Minibinder design against the glycerol-3-phosphate responsive antiterminator

This site on the glycerol-3-phosphate responsive antiterminator mixes two kinds of chemistry. Leucines and valines form a nonpolar surface, with arginines and acidic residues close by, so a binder has to cover the greasy part while leaving the charges paired or in water. Every structure and binding effect described here is a computed prediction, not a measurement.

Target sequence: MGAMTEGPGLPRVLYSVRDRLPPTGDGEGLLFHDLSLTDLIRLSSAAARPAVVDLDSVEGLFPDAAALTFVADRLGIRMVITRRPALALRAAGQGFLALLNVHCLDSTGFERALEGHPGEPVGTAVSPGVVLEHLAPTQRRSLPLPVVAYGLVRRREDVESALAAGAAAVMTTAASGQQPPADPRRRGARHS

Starting binder: MMTKKEKKKRKKYLKKREKKLKKIIEKNLPNYKEYSDPDDVPDEMLEILKAYFKTIFELRRLL

The two are predicted to dock like this:
Amino acid sequence: MGAMTEGPGLPRVLYSVRDRLPPTGDGEGLLFHDLSLTDLIRLSSAAARPAVVDLDSVEGLFPDAAALTFVADRLGIRMVITRRPALALRAAGQGFLALLNVHCLDSTGFERALEGHPGEPVGTAVSPGVVLEHLAPTQRRSLPLPVVAYGLVRRREDVESALAAGAAAVMTTAASGQQPPADPRRRGARHS
Amino acid sequence: MMTKKEKKKRKKYLKKREKKLKKIIEKNLPNYKEYSDPDDVPDEMLEILKAYFKTIFELRRLL
Repeated sequence: MGAMTEGPGLPRVLYSVRDRLPPTGDGEGLLFHDLSLTDLIRLSSAAARPAVVDLDSVEGLFPDAAALTFVADRLGIRMVITRRPALALRAAGQGFLALLNVHCLDSTGFERALEGHPGEPVGTAVSPGVVLEHLAPTQRRSLPLPVVAYGLVRRREDVESALAAGAAAVMTTAASGQQPPADPRRRGARHS
Repeated sequence: MMTKKEKKKRKKYLKKREKKLKKIIEKNLPNYKEYSDPDDVPDEMLEILKAYFKTIFELRRLL
């Protein structure tokens, strides 16, 4: 029995990028999230590939068709995550690897988010990623592929657990070398 | 292979645990539903969130 999928072009580990580029090895990639557009431009210009952008969490970039054009043409990035089903479908139609971000903050929210999923060729980012191993087998099998574990994966044991649960890739802060200070920042609060 | 009795006892435990964990989360991280990044979450609250998610999905499997 295979994993929940082999994501074409997806490495099995995606390191979090917000304010600095972590070192990466063979079979590893980067996921840009929760950063300003200025930082996205600066960091992605120096970054190795493969790279993924969470379009919903780039301060100064509205997640729409123009954002897709921008990240593809200016940044050379064709792998994206978004909570917006229509945008994810559009991205897939334009040749992106597109993942719908399914927020699993409670079991009801998971079911609603999955009901709105456009299906293949759009894959799934499960947020928080640590939830993937706790989904019922039928729920895990229903996730359109590829499946990425995205969120709250800070420790290597959590990376291993998500991979064992069938994730094609796991986003993690485990190899960033440093945890940010425990002073929370508001997401997207830099604009008013 | 849980019996009906064990399942009922487990559900009752998990419901109590869910309520307790939810209260702690809402007090300390009222905006937790907007987080996608573990680095915005203190280490102690990360473990509480992980326990909470495990609890609610396990409870769902027993219903």

The binder meets the target with a loop and its second helix. In the loop, D37 and D40 pair with target R18. Along the helix, D43, E47 and K50 form salt bridges with target R154, R155 and D158 respectively, while L46, F53 and F57 supply nonpolar contacts.

1. Y35F with P38E leaves predicted binding about level. Binder F35 rests on target L152, where the tyrosine had no steady partner. E38 keeps the backbone hydrogen bond to target R154 and adds a bond to the L152 backbone, but binder D39 stops packing against target T173. The starting design is retained.

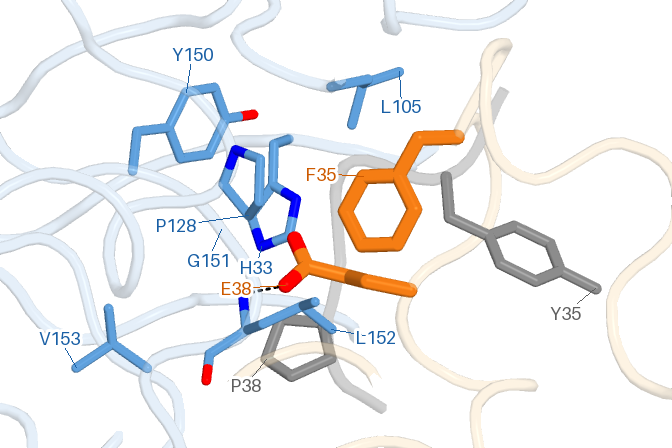
P38E and Y35F near target Y150, G151 and L152, with old side chains gray, new ones orange and target residues blue. Throughout, dashed lines are the polar contacts of just the one model drawn; some don't hold up in repeat predictions, and the text doesn't count them.

2. P42I and I56A bring a large predicted loss. Binder P42 only grazes target R154, and I56 only grazes L105 and D106, so contacts do not explain the result. The variant cannot be placed reliably on the target. Perhaps the proline shapes the entry to the helix, or the isoleucine supports the binder's fold.

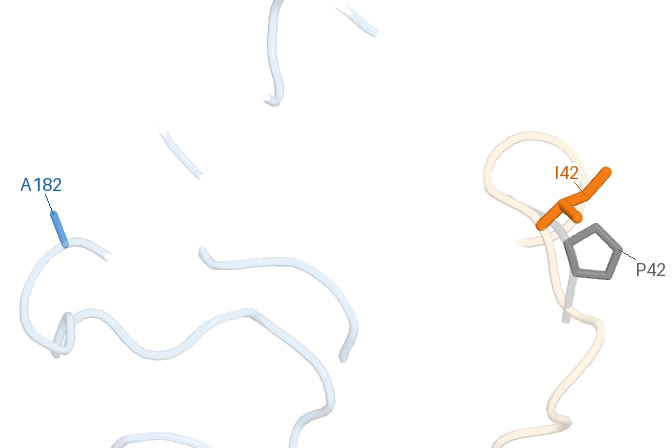
P42I beside target A182.

3. Substituting E34D and I56V in the binder makes no appreciable predicted difference. Loop position 34 has no lasting target contact with either acid, while V56 settles against target D106. The helix appears to tolerate a slightly smaller branched side chain here.

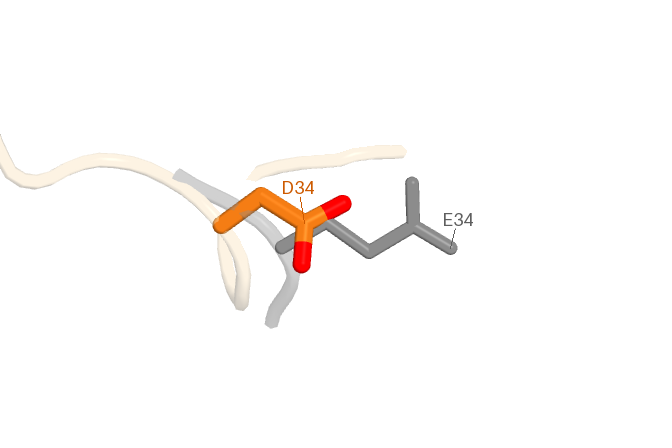
Binder substitution E34D, with no target residue near enough to draw.

4. L46I together with K50N gives a predicted loss. Binder L46 originally lies against target L152 and R154, and K50 lies on V130 while pairing with D158. No dependable bound arrangement emerges afterward. Asparagine lacks lysine's reach and charge, and isoleucine branches closer to the backbone than leucine; either could be responsible.

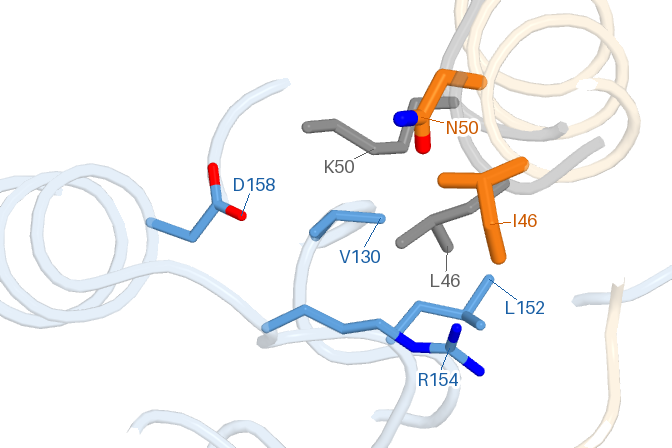
K50N and L46I among target V130, L152, R154 and D158.

5. A large predicted loss follows K50G and F57V, and the binder's placement becomes uncertain. Glycine removes the side chain that pairs with target D158 and tends to loosen helices. Valine is probably too short to cover target C104, V131, H134 and L135 as F57 does. The two effects cannot be separated.

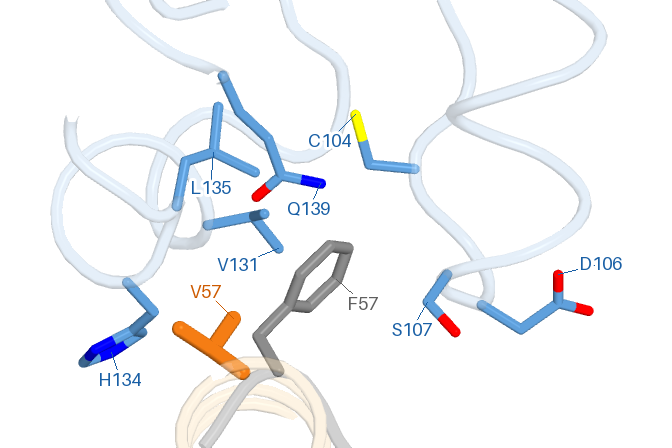
F57V near target C104, V131, H134 and L135, with the variant laid onto the earlier design's pose.

6. P38M and L46F are predicted to be roughly neutral. Binder M38 stays on target L152 but gives up the backbone bond to R154, while F46 extends leucine's contacts to R155. The binder shifts, and its D37 and D39 make backbone hydrogen bonds to target L152 and R154, which may compensate.

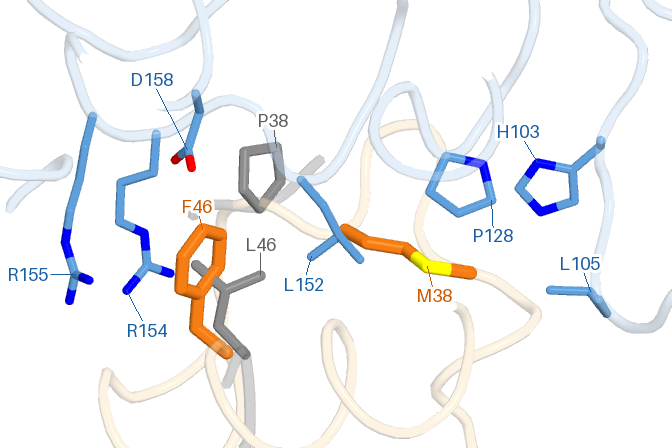
P38M and L46F with target L152, R154 and R155.

7. With D37S and D40Y, predicted binding holds about steady. Both salt bridges to target R18 disappear. In a shifted pose, S37 hydrogen-bonds to target H33 and D34, and Y40 reaches target D183 and P184. These contacts, plus relief of the repulsion between binder D37 and target D34, may offset the missing pairs.

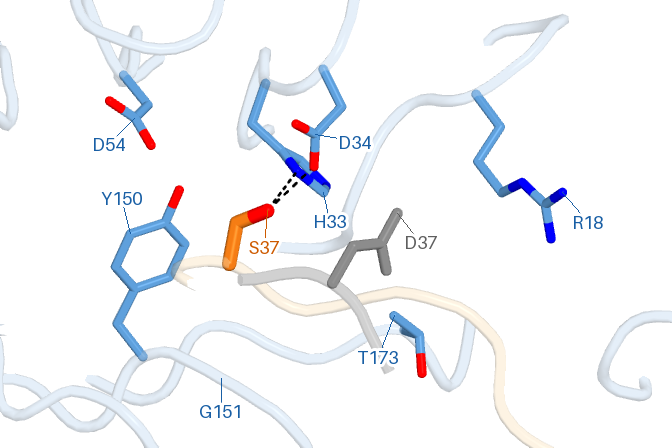
D37S near target R18, H33 and D34.

8. F53M and F57L produce a large predicted loss. Binder F53 normally covers target L105, P128 and V131, next to the patch under F57. Both replacements are nonpolar, yet no well-defined complex results, which suggests that size and shape matter here as well as greasiness.

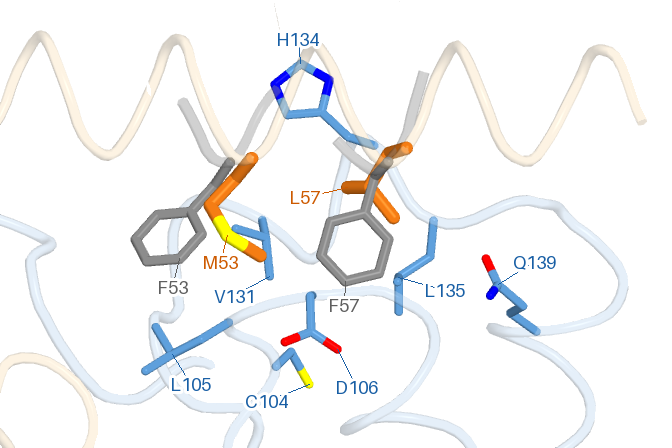
F53M and F57L facing target C104, L105, V131, H134 and L135.

9. Pairing F53Y with F57L yields a predicted loss, again without a trustworthy pose. The setback is milder than in round 8, which differs only at binder position 53, so a ring may suit the surface around target L105 and P128 better than methionine does. The shared F57L is a suspect, but is not tested alone.

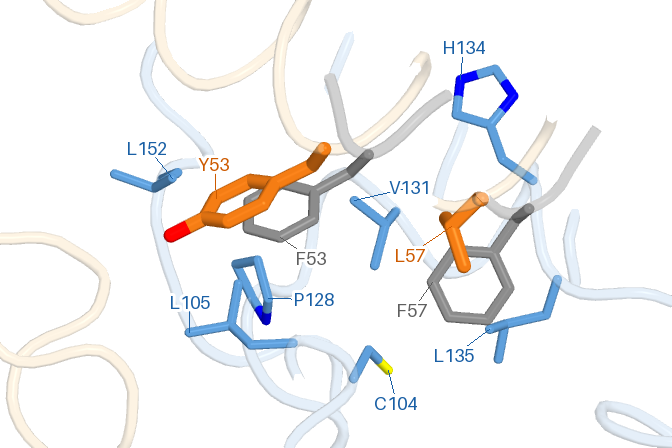
F53Y and F57L facing target L105, P128, V131 and H134.

10. K50I and R61W register a predicted loss. The binder moves, and I50 only brushes target V130, with no charge to offer D158. W61 leans on target Q139, whereas arginine bonded to the H134 backbone and touched A136. Losing polar links at either position is a plausible cause.

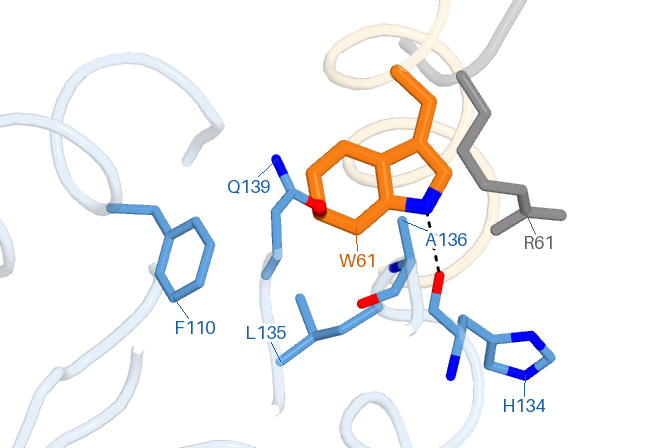
R61W near target H134, A136 and Q139.

11. For D43Q with E47W, the predicted loss is large. The original acids pair with target R154 and R155, and neither replacement can form a salt bridge. The variant's contacts are unresolved, but these adjacent arginines probably need at least one of their acidic partners on the helix.

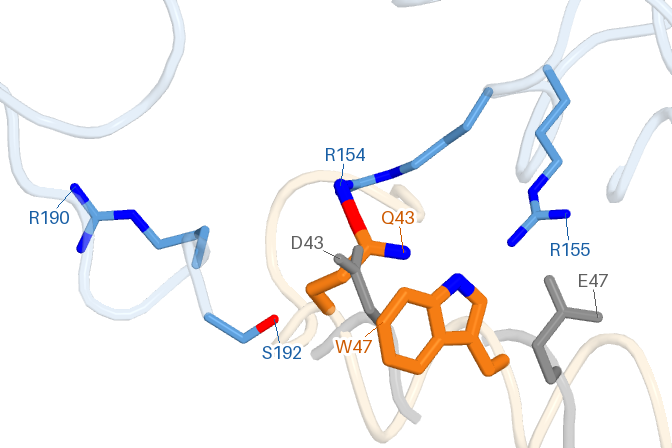
D43Q and E47W beside target R154 and R155.

12. S36T and D37G leave the prediction essentially unchanged. Binder position 36 trades its hydrogen bond to target D34 for glancing contact with N101 and H103. G37 loses the contacts with target R18 and H33, but also removes a negative charge near target D34, a possible compensation.

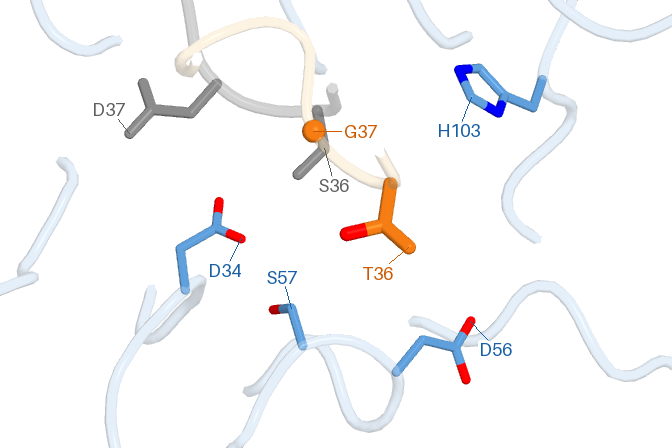
S36T and D37G near target D34 and H103, with the old binder laid onto the new pose.

13. P38L plus F53I amounts to a predicted tie. Binder L38 moves from target L152 to Y150 and G151 and keeps its backbone bond to R154, while binder R61 slips off target A136. I53 covers target L105, P128 and V131 as phenylalanine did, so a ring seems optional there. The starting sequence remains the best design so far.

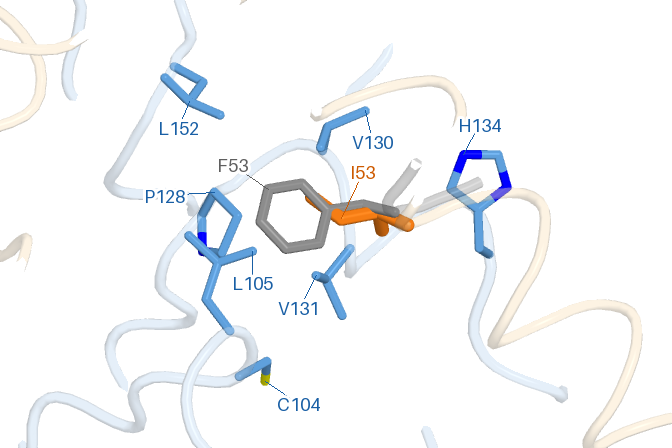
F53I against target L105, P128 and V131.

14. S36T and F57W deliver a large predicted gain. Binder W57 retains phenylalanine's contacts, spreads onto target D106, S107 and F110, and hydrogen-bonds to the C104 backbone. Its indole offers a broader face and an NH donor, which phenylalanine lacks. The pose shifts, and T36 leaves target D34 to sit against H33 and Y150, bonding backbone to backbone with L152. Binder D37 gains a hydrogen bond to target S16, and P38 adds packing on target V153 and R154. Threonine made none of its new contacts in round 12, so its role may depend on context, and neither substitution can take sole credit. Both carry forward in the best design so far.

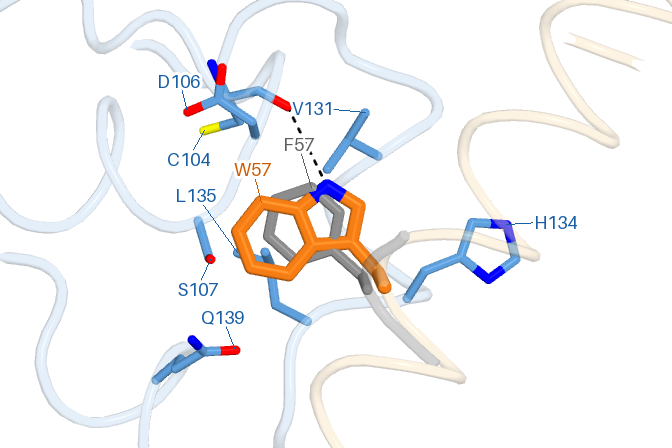
F57W among target C104, D106, S107, V131, H134 and L135.

15. Adding K33E and R60S gives a predicted gain. Binder E33 rests on target L105 just as lysine did, while S60 forfeits the salt bridge to target E111 and scarcely reaches S107. The contacts do not account for the improvement. Lowering the binder's positive charge might help it approach an arginine-bearing site. Both substitutions are kept.

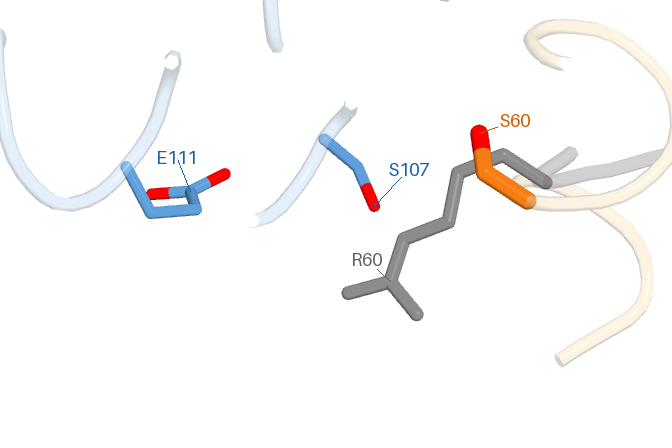
R60S beside target S107 and E111.

16. V41L with W57F results in a predicted loss against the best design so far. Binder L41 lacks valine's backbone bond to target R154 and only skims L152, and binder P38 parts from target V153. F57 picks up target L105 but loses the C104 hydrogen bond and contact with S107, F110 and Q139. This fits a preference for tryptophan, although the loop change may contribute. Neither substitution is kept.

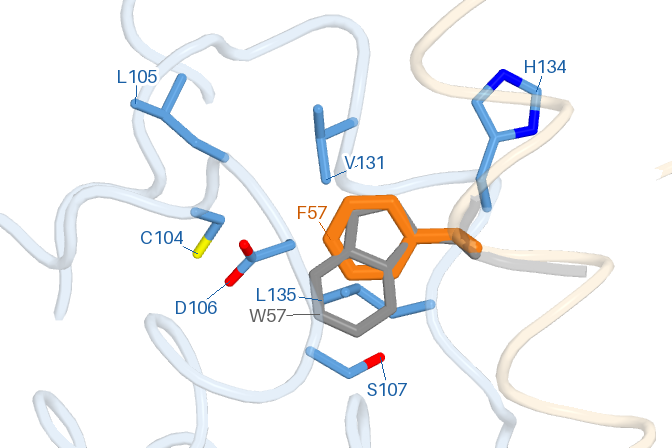
W57F near target C104, L105, S107 and H134.

The best design overall comes from round 15. It carries K33E, S36T, F57W and R60S, and shows a large predicted gain over the start, with a confidently modelled interface.

Final binder: MMTKKEKKKRKKYLKKREKKLKKIIEKNLPNYEEYTDPDDVPDEMLEILKAYFKTIWELSRLL

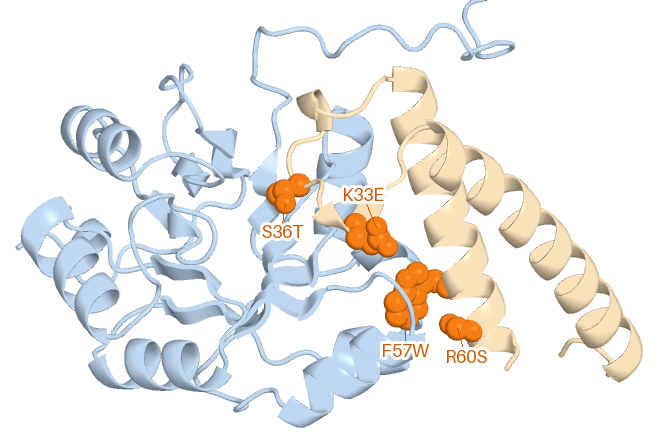
The final complex, with the target pale blue, the binder pale orange and side chains that differ from the start as orange spheres.

The predictions favor a binder whose helix covers the nonpolar surface and pairs the charges beside it. At binder position 57 they point to tryptophan, which spans target C104, F110, V131 and L135 and bonds to the C104 backbone. Position 53 appears to need a bulky nonpolar side chain, such as phenylalanine or isoleucine, and position 46 accepts leucine or phenylalanine. The favored charge pattern has acids at binder 43 and 47 facing target R154 and R155, and lysine at 50 facing target D158.

The binder's loop is more permissive. Its best modelled arrangement uses backbone hydrogen bonds from T36 to target L152 and from P38 and V41 to target R154. Positive charge at binder 33 and 60 appears unnecessary. The predictions argue against shrinking position 57, replacing K50, neutralizing both 43 and 47, or combining P42I with I56A. All substitutions come in pairs, so each preference at a single position remains an inference.